Client: My starting design is a 63-residue minibinder for a bacterial AP-4-A phosphorylase. How does it sit?

Target sequence: MFENIMFRPWRIIYLQQEKETGCILCSIAKSENDAKNLVLMRSKYCLIMLNRYPYNIGHLMVVPYQHLSNMGDLQEGEMIDIIKTVILSIDNLKAVFNPQGFNLGVNIGKAAGVGIDNHIHFHIVPRWEGDTNFMPVISDIRVLGEALEDTFRRLKGVFL

Starting design: MKEKMKEFVKEFIKLYKEAGNKKTKLNILIQDEKGSIPITIPYEEEELTKEDVEKLLEEVENQ

The predicted pose of the binder on its target:
Amino acid sequence: MFENIMFRPWRIIYLQQEKETGCILCSIAKSENDAKNLVLMRSKYCLIMLNRYPYNIGHLMVVPYQHLSNMGDLQEGEMIDIIKTVILSIDNLKAVFNPQGFNLGVNIGKAAGVGIDNHIHFHIVPRWEGDTNFMPVISDIRVLGEALEDTFRRLKGVFL
Amino acid sequence: MKEKMKEFVKEFIKLYKEAGNKKTKLNILIQDEKGSIPITIPYEEEELTKEDVEKLLEEVENQ
């Protein structure tokens, strides 16, 4: 049930960007402009960024620096750092938005060609009771009342 | 692949409990091109039991 909802919106948006510029996640990982790329924090093996096309307010991605397509290729140190970073993200989202729960998504696959599907990443989506009723039927992914820059500012303060 | 996923789930649960996270509903969805494995950690339970963890790992093994 959840695979179609969680998989399609995020994949389509980032695949279009990937076609234009190469692996967007690799570019963000190597960039020195974290504010432009909505990067909230950099850990030893991964970064946390705000998803520019969020499924819900506070939708974050934890992105390993390495371009790996398969969870089996993660070294133990990378895996532990990613897990700790996901847990930190959950704690900080609870403090800022007080959600009732979270969806954690991991896209693992051998999608053809170069793209986000070839760069493993972990989605963290805050959830509120009843929010599912709006997301499947809204033609725009969602309508947030505040600009993405305001969300970034609120979150940046807790990740420091 | 399946062994790394089981390691991920084991370490996640361990570190999640060490961080003191409770009363937060957590849906974990692991997707590949063959399908998805939904893993739900109910927010109303104070602590995952050994049996709960073994059931989650069995779900990963059967994917």

Consultant: The binder's first helix lays Phe8, Phe12, Leu15 and Tyr16 against a hydrophobic target surface including Met79, Ile83 and Ile87. Its first strand pairs, backbone to backbone, with target Phe102, Leu104 and Val106. All structures and binding effects here are computed, and none has been tested experimentally.

Client: Binder Asn27 pairs with that strand and hydrogen-bonds to target Asn103. Does arginine in place of Asn27 improve affinity?

Consultant: No, predicted affinity is about equal. Arginine loses the Asn103 hydrogen bond but keeps the backbone pairing, which probably matters more.

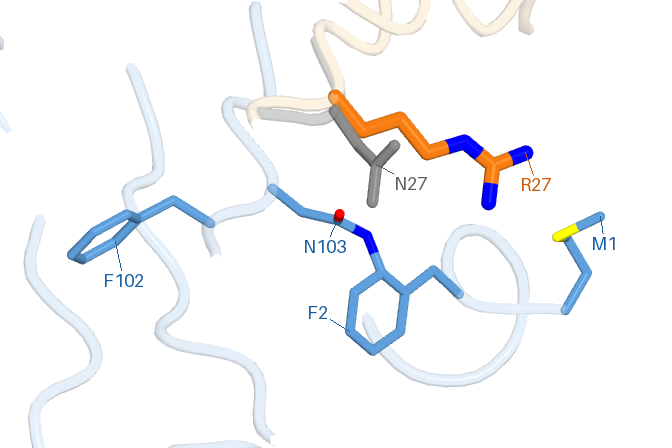
Arginine in place of Asn27 near target Phe102 and Asn103, with the old side chain gray, the new one orange and target residues blue. The close-ups each come from a single predicted structure, whose polar contacts are dashed; a bond that most other predictions lack is treated as absent in the text.

Client: Evaluate tyrosine in place of Asn27 with serine in place of Leu29, whose backbone pairs with target Leu104 and Val106.

Consultant: Equivalent, by prediction. Tyrosine rests on target Phe102 and Asn103, and both positions keep their backbone bonds, which may explain the tolerance.

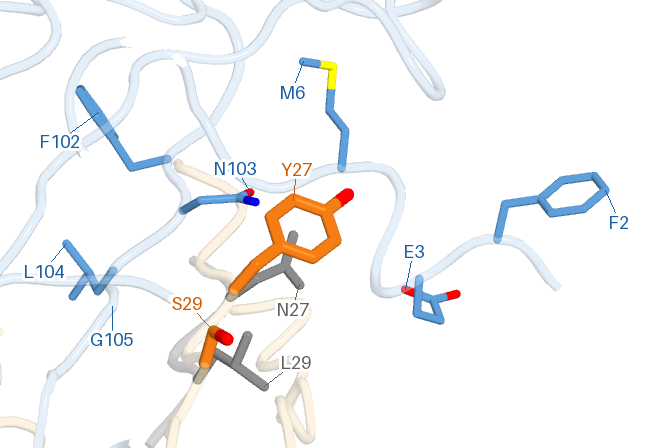
Tyrosine in place of Asn27 and serine in place of Leu29, by target Phe102 through Gly105.

Client: Binder Leu15 touches target Ile83 and Lys84. With isoleucine in place of Leu15, is binding tighter or looser?

Consultant: Neither, in the model. Isoleucine keeps both contacts and adds target Ile87, so either hydrophobic shape seems to fit.

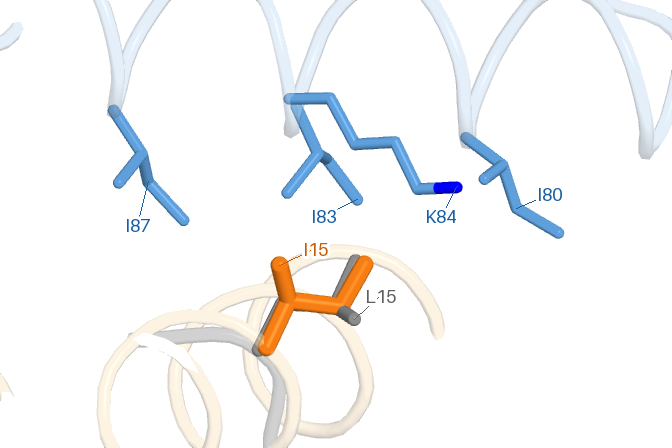
Isoleucine in place of Leu15, with target Ile80, Ile83, Lys84 and Ile87.

Client: Does methionine in place of Leu26, which lies against target Phe102 and Leu104, raise affinity?

Consultant: No, computed affinity is about the same. Methionine trades target Leu104 for Ile90, apparently an even exchange of nonpolar contacts.

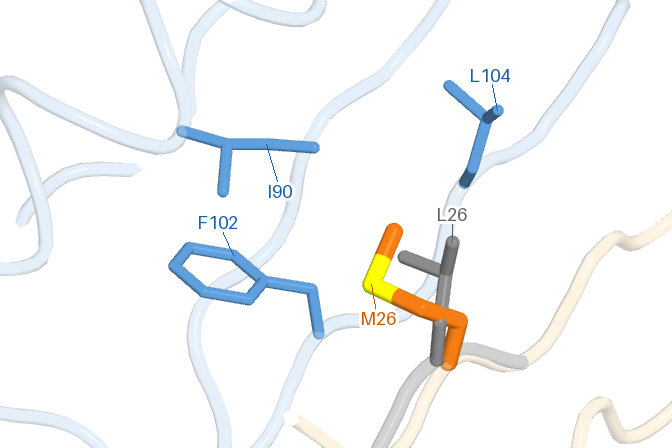
Methionine in place of Leu26, with target Ile90, Phe102 and Leu104.

Client: Binder Ile28 also leans on target Leu104. How do you rate alanine in place of Ile28?

Consultant: A better binder, as predicted, and it becomes the current lead. Alanine still touches Leu104, while binder Met5 gains target Met71 and binder Phe8 gains target Ile82, though hydrogen bonds to target Leu74 and Asn103 go. The smaller side chain may let the helix settle closer.

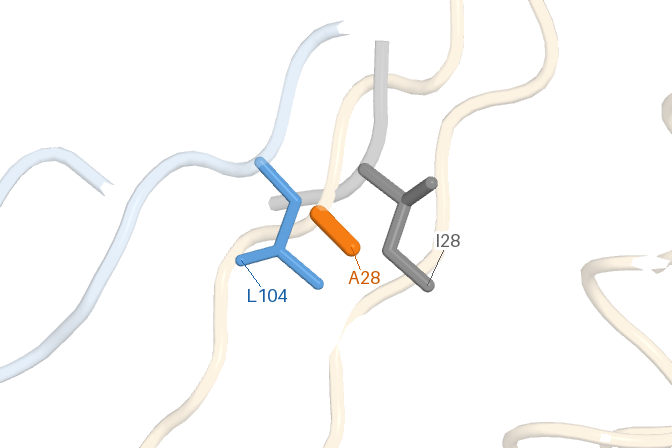
Alanine in place of Ile28, beside target Leu104.

Client: In the current lead, Met1 has no steady contact and Gln31 only grazes target Val106, Asn107 and Ile108. Are threonine in place of Met1 and histidine in place of Gln31 together tighter or looser?

Consultant: Much looser, the prediction says, with no reliable binding arrangement. Such sparse contacts don't explain it, and neither mutation can be singled out.

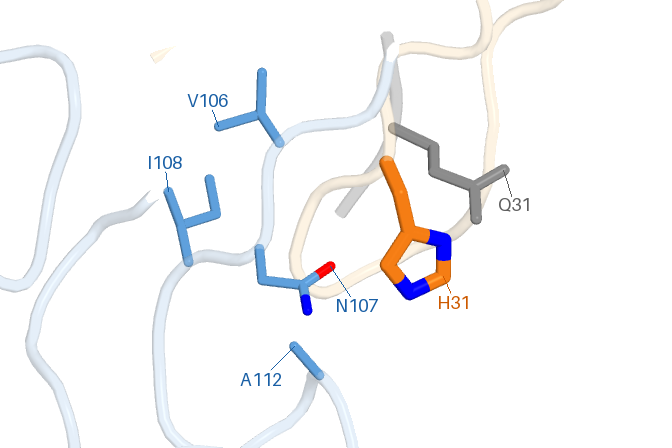
Histidine in place of Gln31, with target Val106, Asn107, Ile108 and Ala112.

Client: Binder Glu11 touches target Met79 and Ile83, while Glu44 makes no lasting contact. Does leucine in place of Glu11, with lysine in place of Glu44, improve affinity?

Consultant: Yes, predicted affinity is far better, and both mutations carry forward. Leu11 rests on target Ile83, and Lys44 stays clear. Binder Lys22 gains a salt bridge to target Asp91, and binder Lys23 a backbone hydrogen bond to target Lys94, though a few other contacts go. Removing a charge from a hydrophobic patch plausibly helps, but the pair shares the credit.

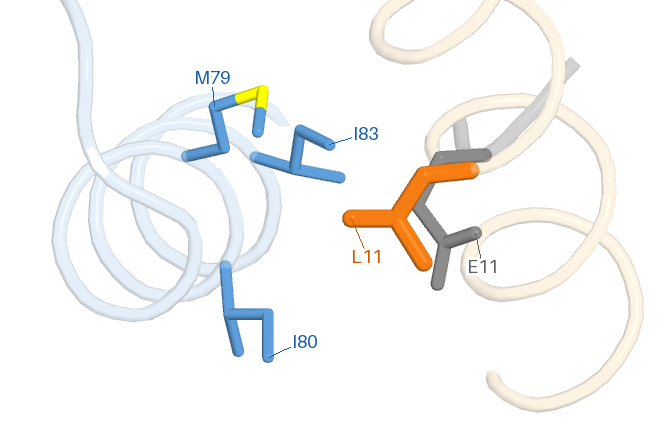
Leucine in place of Glu11, with target Met79, Ile80 and Ile83.

Client: Evaluate asparagine in place of Ala28, the binder residue against target Leu104.

Consultant: A far worse binder in the model, with no trustworthy placement. A buried amide probably lacks hydrogen-bond partners here. Given the isoleucine result too, this spot seems to prefer something small and nonpolar.

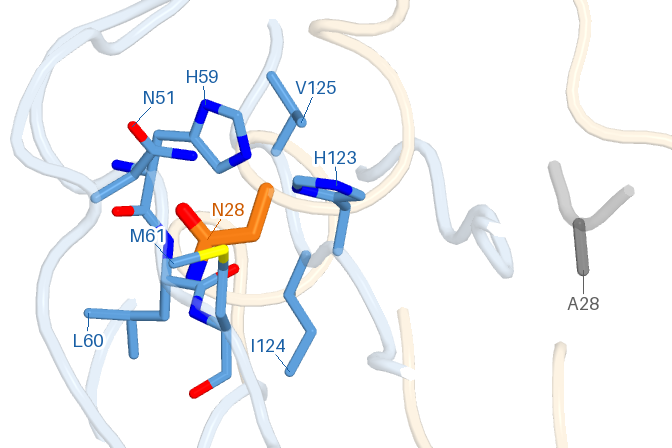
Asparagine in place of Ala28, laid onto the earlier design's pose, with target His59, Leu60, Met61 and His123 through Val125.

Client: Binder Thr24 touches target Phe102, and Leu29 pairs with the target strand. Is valine in place of Thr24 plus glutamate in place of Leu29 tighter or looser?

Consultant: Expected to be far looser, with no convincing bound position. Serine at 29 is tolerated alongside Tyr27, so losing leucine may not be the cause. The new charge or the lost threonine hydroxyl could be.

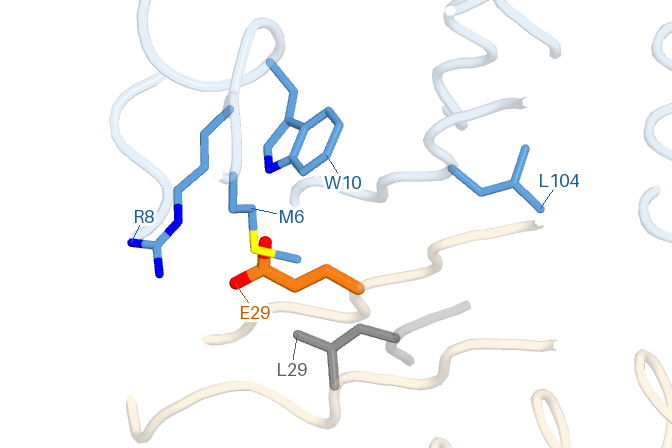
Glutamate in place of Leu29, with target Met6, Arg8, Trp10 and Leu104.

Client: Binder Lys14 has no regular contact with the target. Does arginine in place of Lys14 improve affinity?

Consultant: No, modeled affinity is about equal. Arginine keeps the charge and likewise stays off the target.

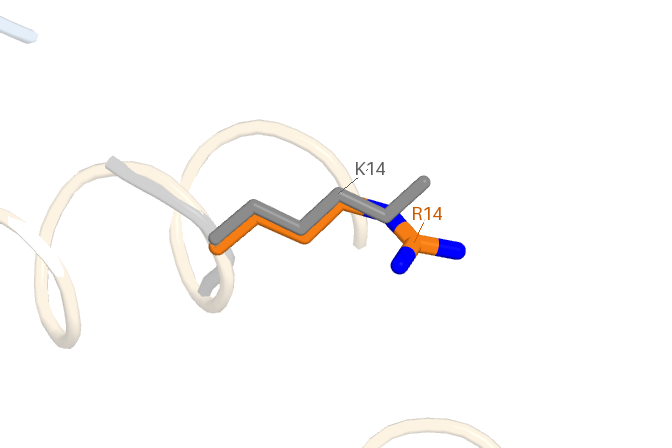
Arginine in place of Lys14, with no target residue close enough to draw.

Client: How about arginine in place of Lys25, whose backbone bonds to target Phe102: better, worse or equivalent?

Consultant: Predicted to be equivalent. A backbone bond to target Gln100 appears and binder Asn27 regains target Asn103, but extra bonds need not add strength, perhaps because water competes for them.

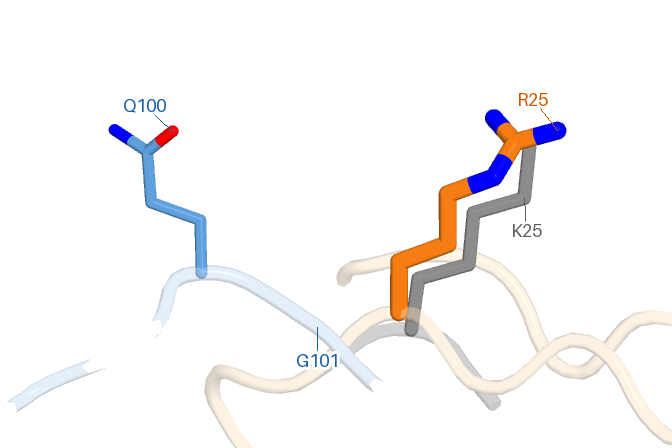
Arginine in place of Lys25, with target Gln100 and Gly101.

Client: In the current lead, Asn27 pairs with target Phe102 and Leu104. Is lysine in place of Asn27 tighter or looser?

Consultant: Looser, by prediction. The pairing survives, and binder Thr24 gains target Lys94, but binder Leu15, Lys23 and Leu26 lose target Ile80, Lys94 and Ile90 respectively. Arginine is neutral in the starting design, so charge alone is an unlikely explanation, and the binder may sit slightly differently.

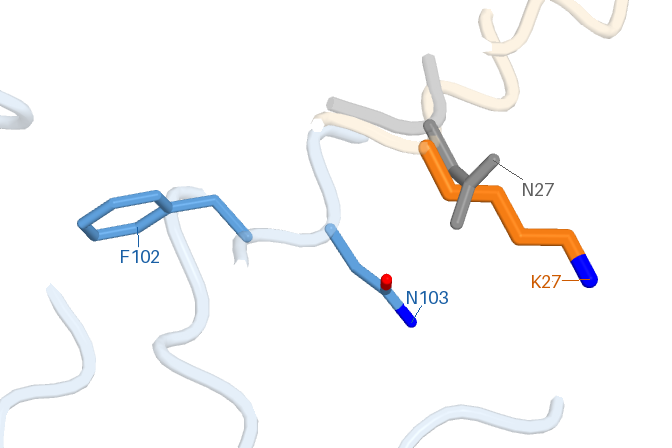
Lysine in place of Asn27, with target Phe102 and Asn103.

Client: Ile37, on the binder's second strand, has no steady target contact. Does leucine in place of Ile37 give better affinity?

Consultant: Yes, predicted affinity is better, making this the current lead. Leucine stays off the target too, but binder Gln31 gains backbone bonds to target Val106 and Ile108, and binder Lys22 one to target Lys94. Altered packing within the binder may align its first strand better.

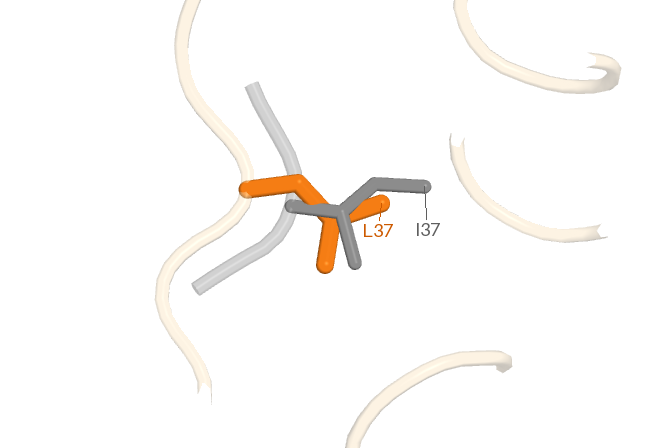
Leucine in place of Ile37, with no target residue close enough to draw.

Client: Evaluate asparagine in place of Ile30, which nestles against target Met71 and Val106.

Consultant: Computed to be a much worse binder, with no dependable fit. A polar amide is probably a poor substitute between two hydrophobic side chains.

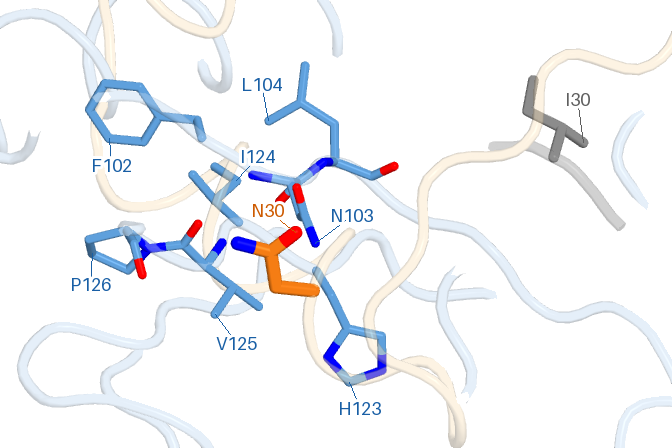
Asparagine in place of Ile30, laid onto the earlier design's pose, with target Phe102 through Leu104 and His123 through Pro126.

Client: Binder Tyr16 covers target Ile87. Is the variant with lysine in place of Tyr16 tighter or looser?

Consultant: Far looser in the prediction, and its placement is uncertain. Lysine likely cannot replace the ring's broad nonpolar face, and it brings a charge to a hydrophobic contact.

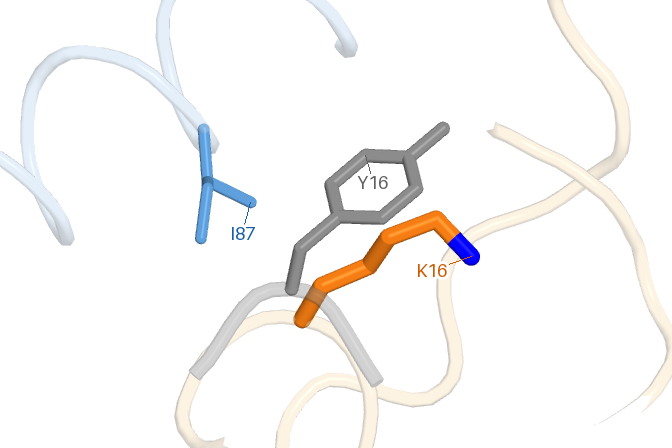
Lysine in place of Tyr16, beside target Ile87.

Client: Binder Glu33, in a loop, just brushes target Ile108 and Ala111. Does phenylalanine in place of Glu33 improve affinity?

Consultant: No, predicted affinity is far poorer, and no credible complex emerges. Those faint contacts don't account for so large a drop.

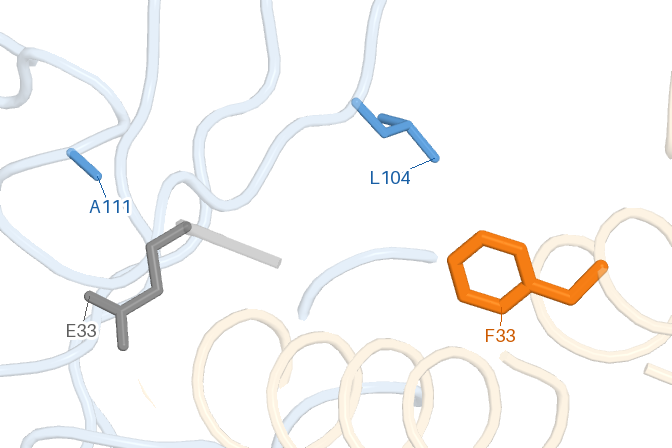
Phenylalanine in place of Glu33, laid onto the earlier design's pose, with target Leu104 and Ala111.

Client: Binder Gln31 now pairs with target Val106 and Ile108. How do you rate aspartate in place of Gln31?

Consultant: A worse binder, according to the model. Aspartate forms a salt bridge with target Arg11 but loses both backbone bonds. It generally suits strands poorly, so the end of the pairing may fray.

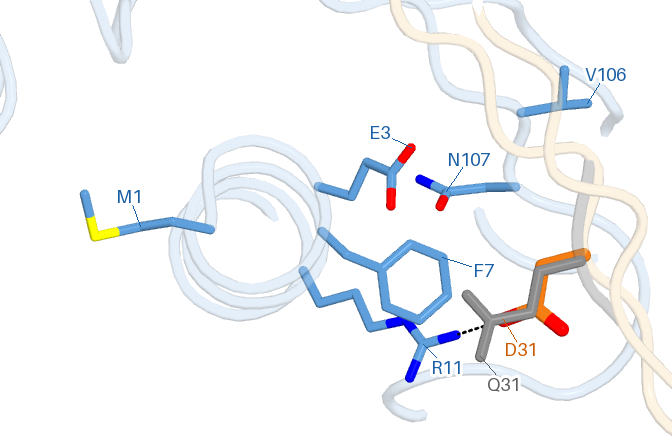
Aspartate in place of Gln31, with target Arg11, Val106 and Asn107.

Client: Which design comes out best overall?

Consultant: The one carrying Leu11, Ala28, Leu37 and Lys44. It is predicted to bind far better than the starting design, with a confidently modeled interface.

Final design: MKEKMKEFVKLFIKLYKEAGNKKTKLNALIQDEKGSLPITIPYKEEELTKEDVEKLLEEVENQ

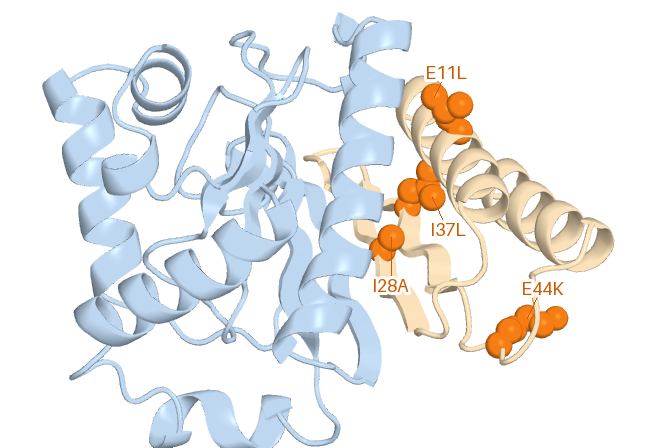
The whole final complex, with the target pale blue, the binder pale orange and side chains that differ from the start as orange spheres.

Client: What does this target want from a binder?

Consultant: The predictions favor a hydrophobic helix face beside a well-aligned strand. Binder Phe8, Leu11, Phe12, Leu15 and Tyr16 cover the target patch around Met79, Ile83 and Ile87, with isoleucine also acceptable at 15. Binder positions 25, 27, 29 and 31 pair through their backbones with target Phe102, Leu104, Val106 and Ile108. Between them, the models favor leucine or methionine at 26, a small nonpolar residue at 28 and a hydrophobic one at 30. Binder Lys22 adds a salt bridge to target Asp91, and Leu37 seems to help indirectly.

The predictions argue against asparagine at binder positions 28 or 30, lysine at 16 or 27, aspartate at 31 and phenylalanine at 33. They also disfavor Thr1 with His31 and Val24 with Glu29, each judged only as a pair.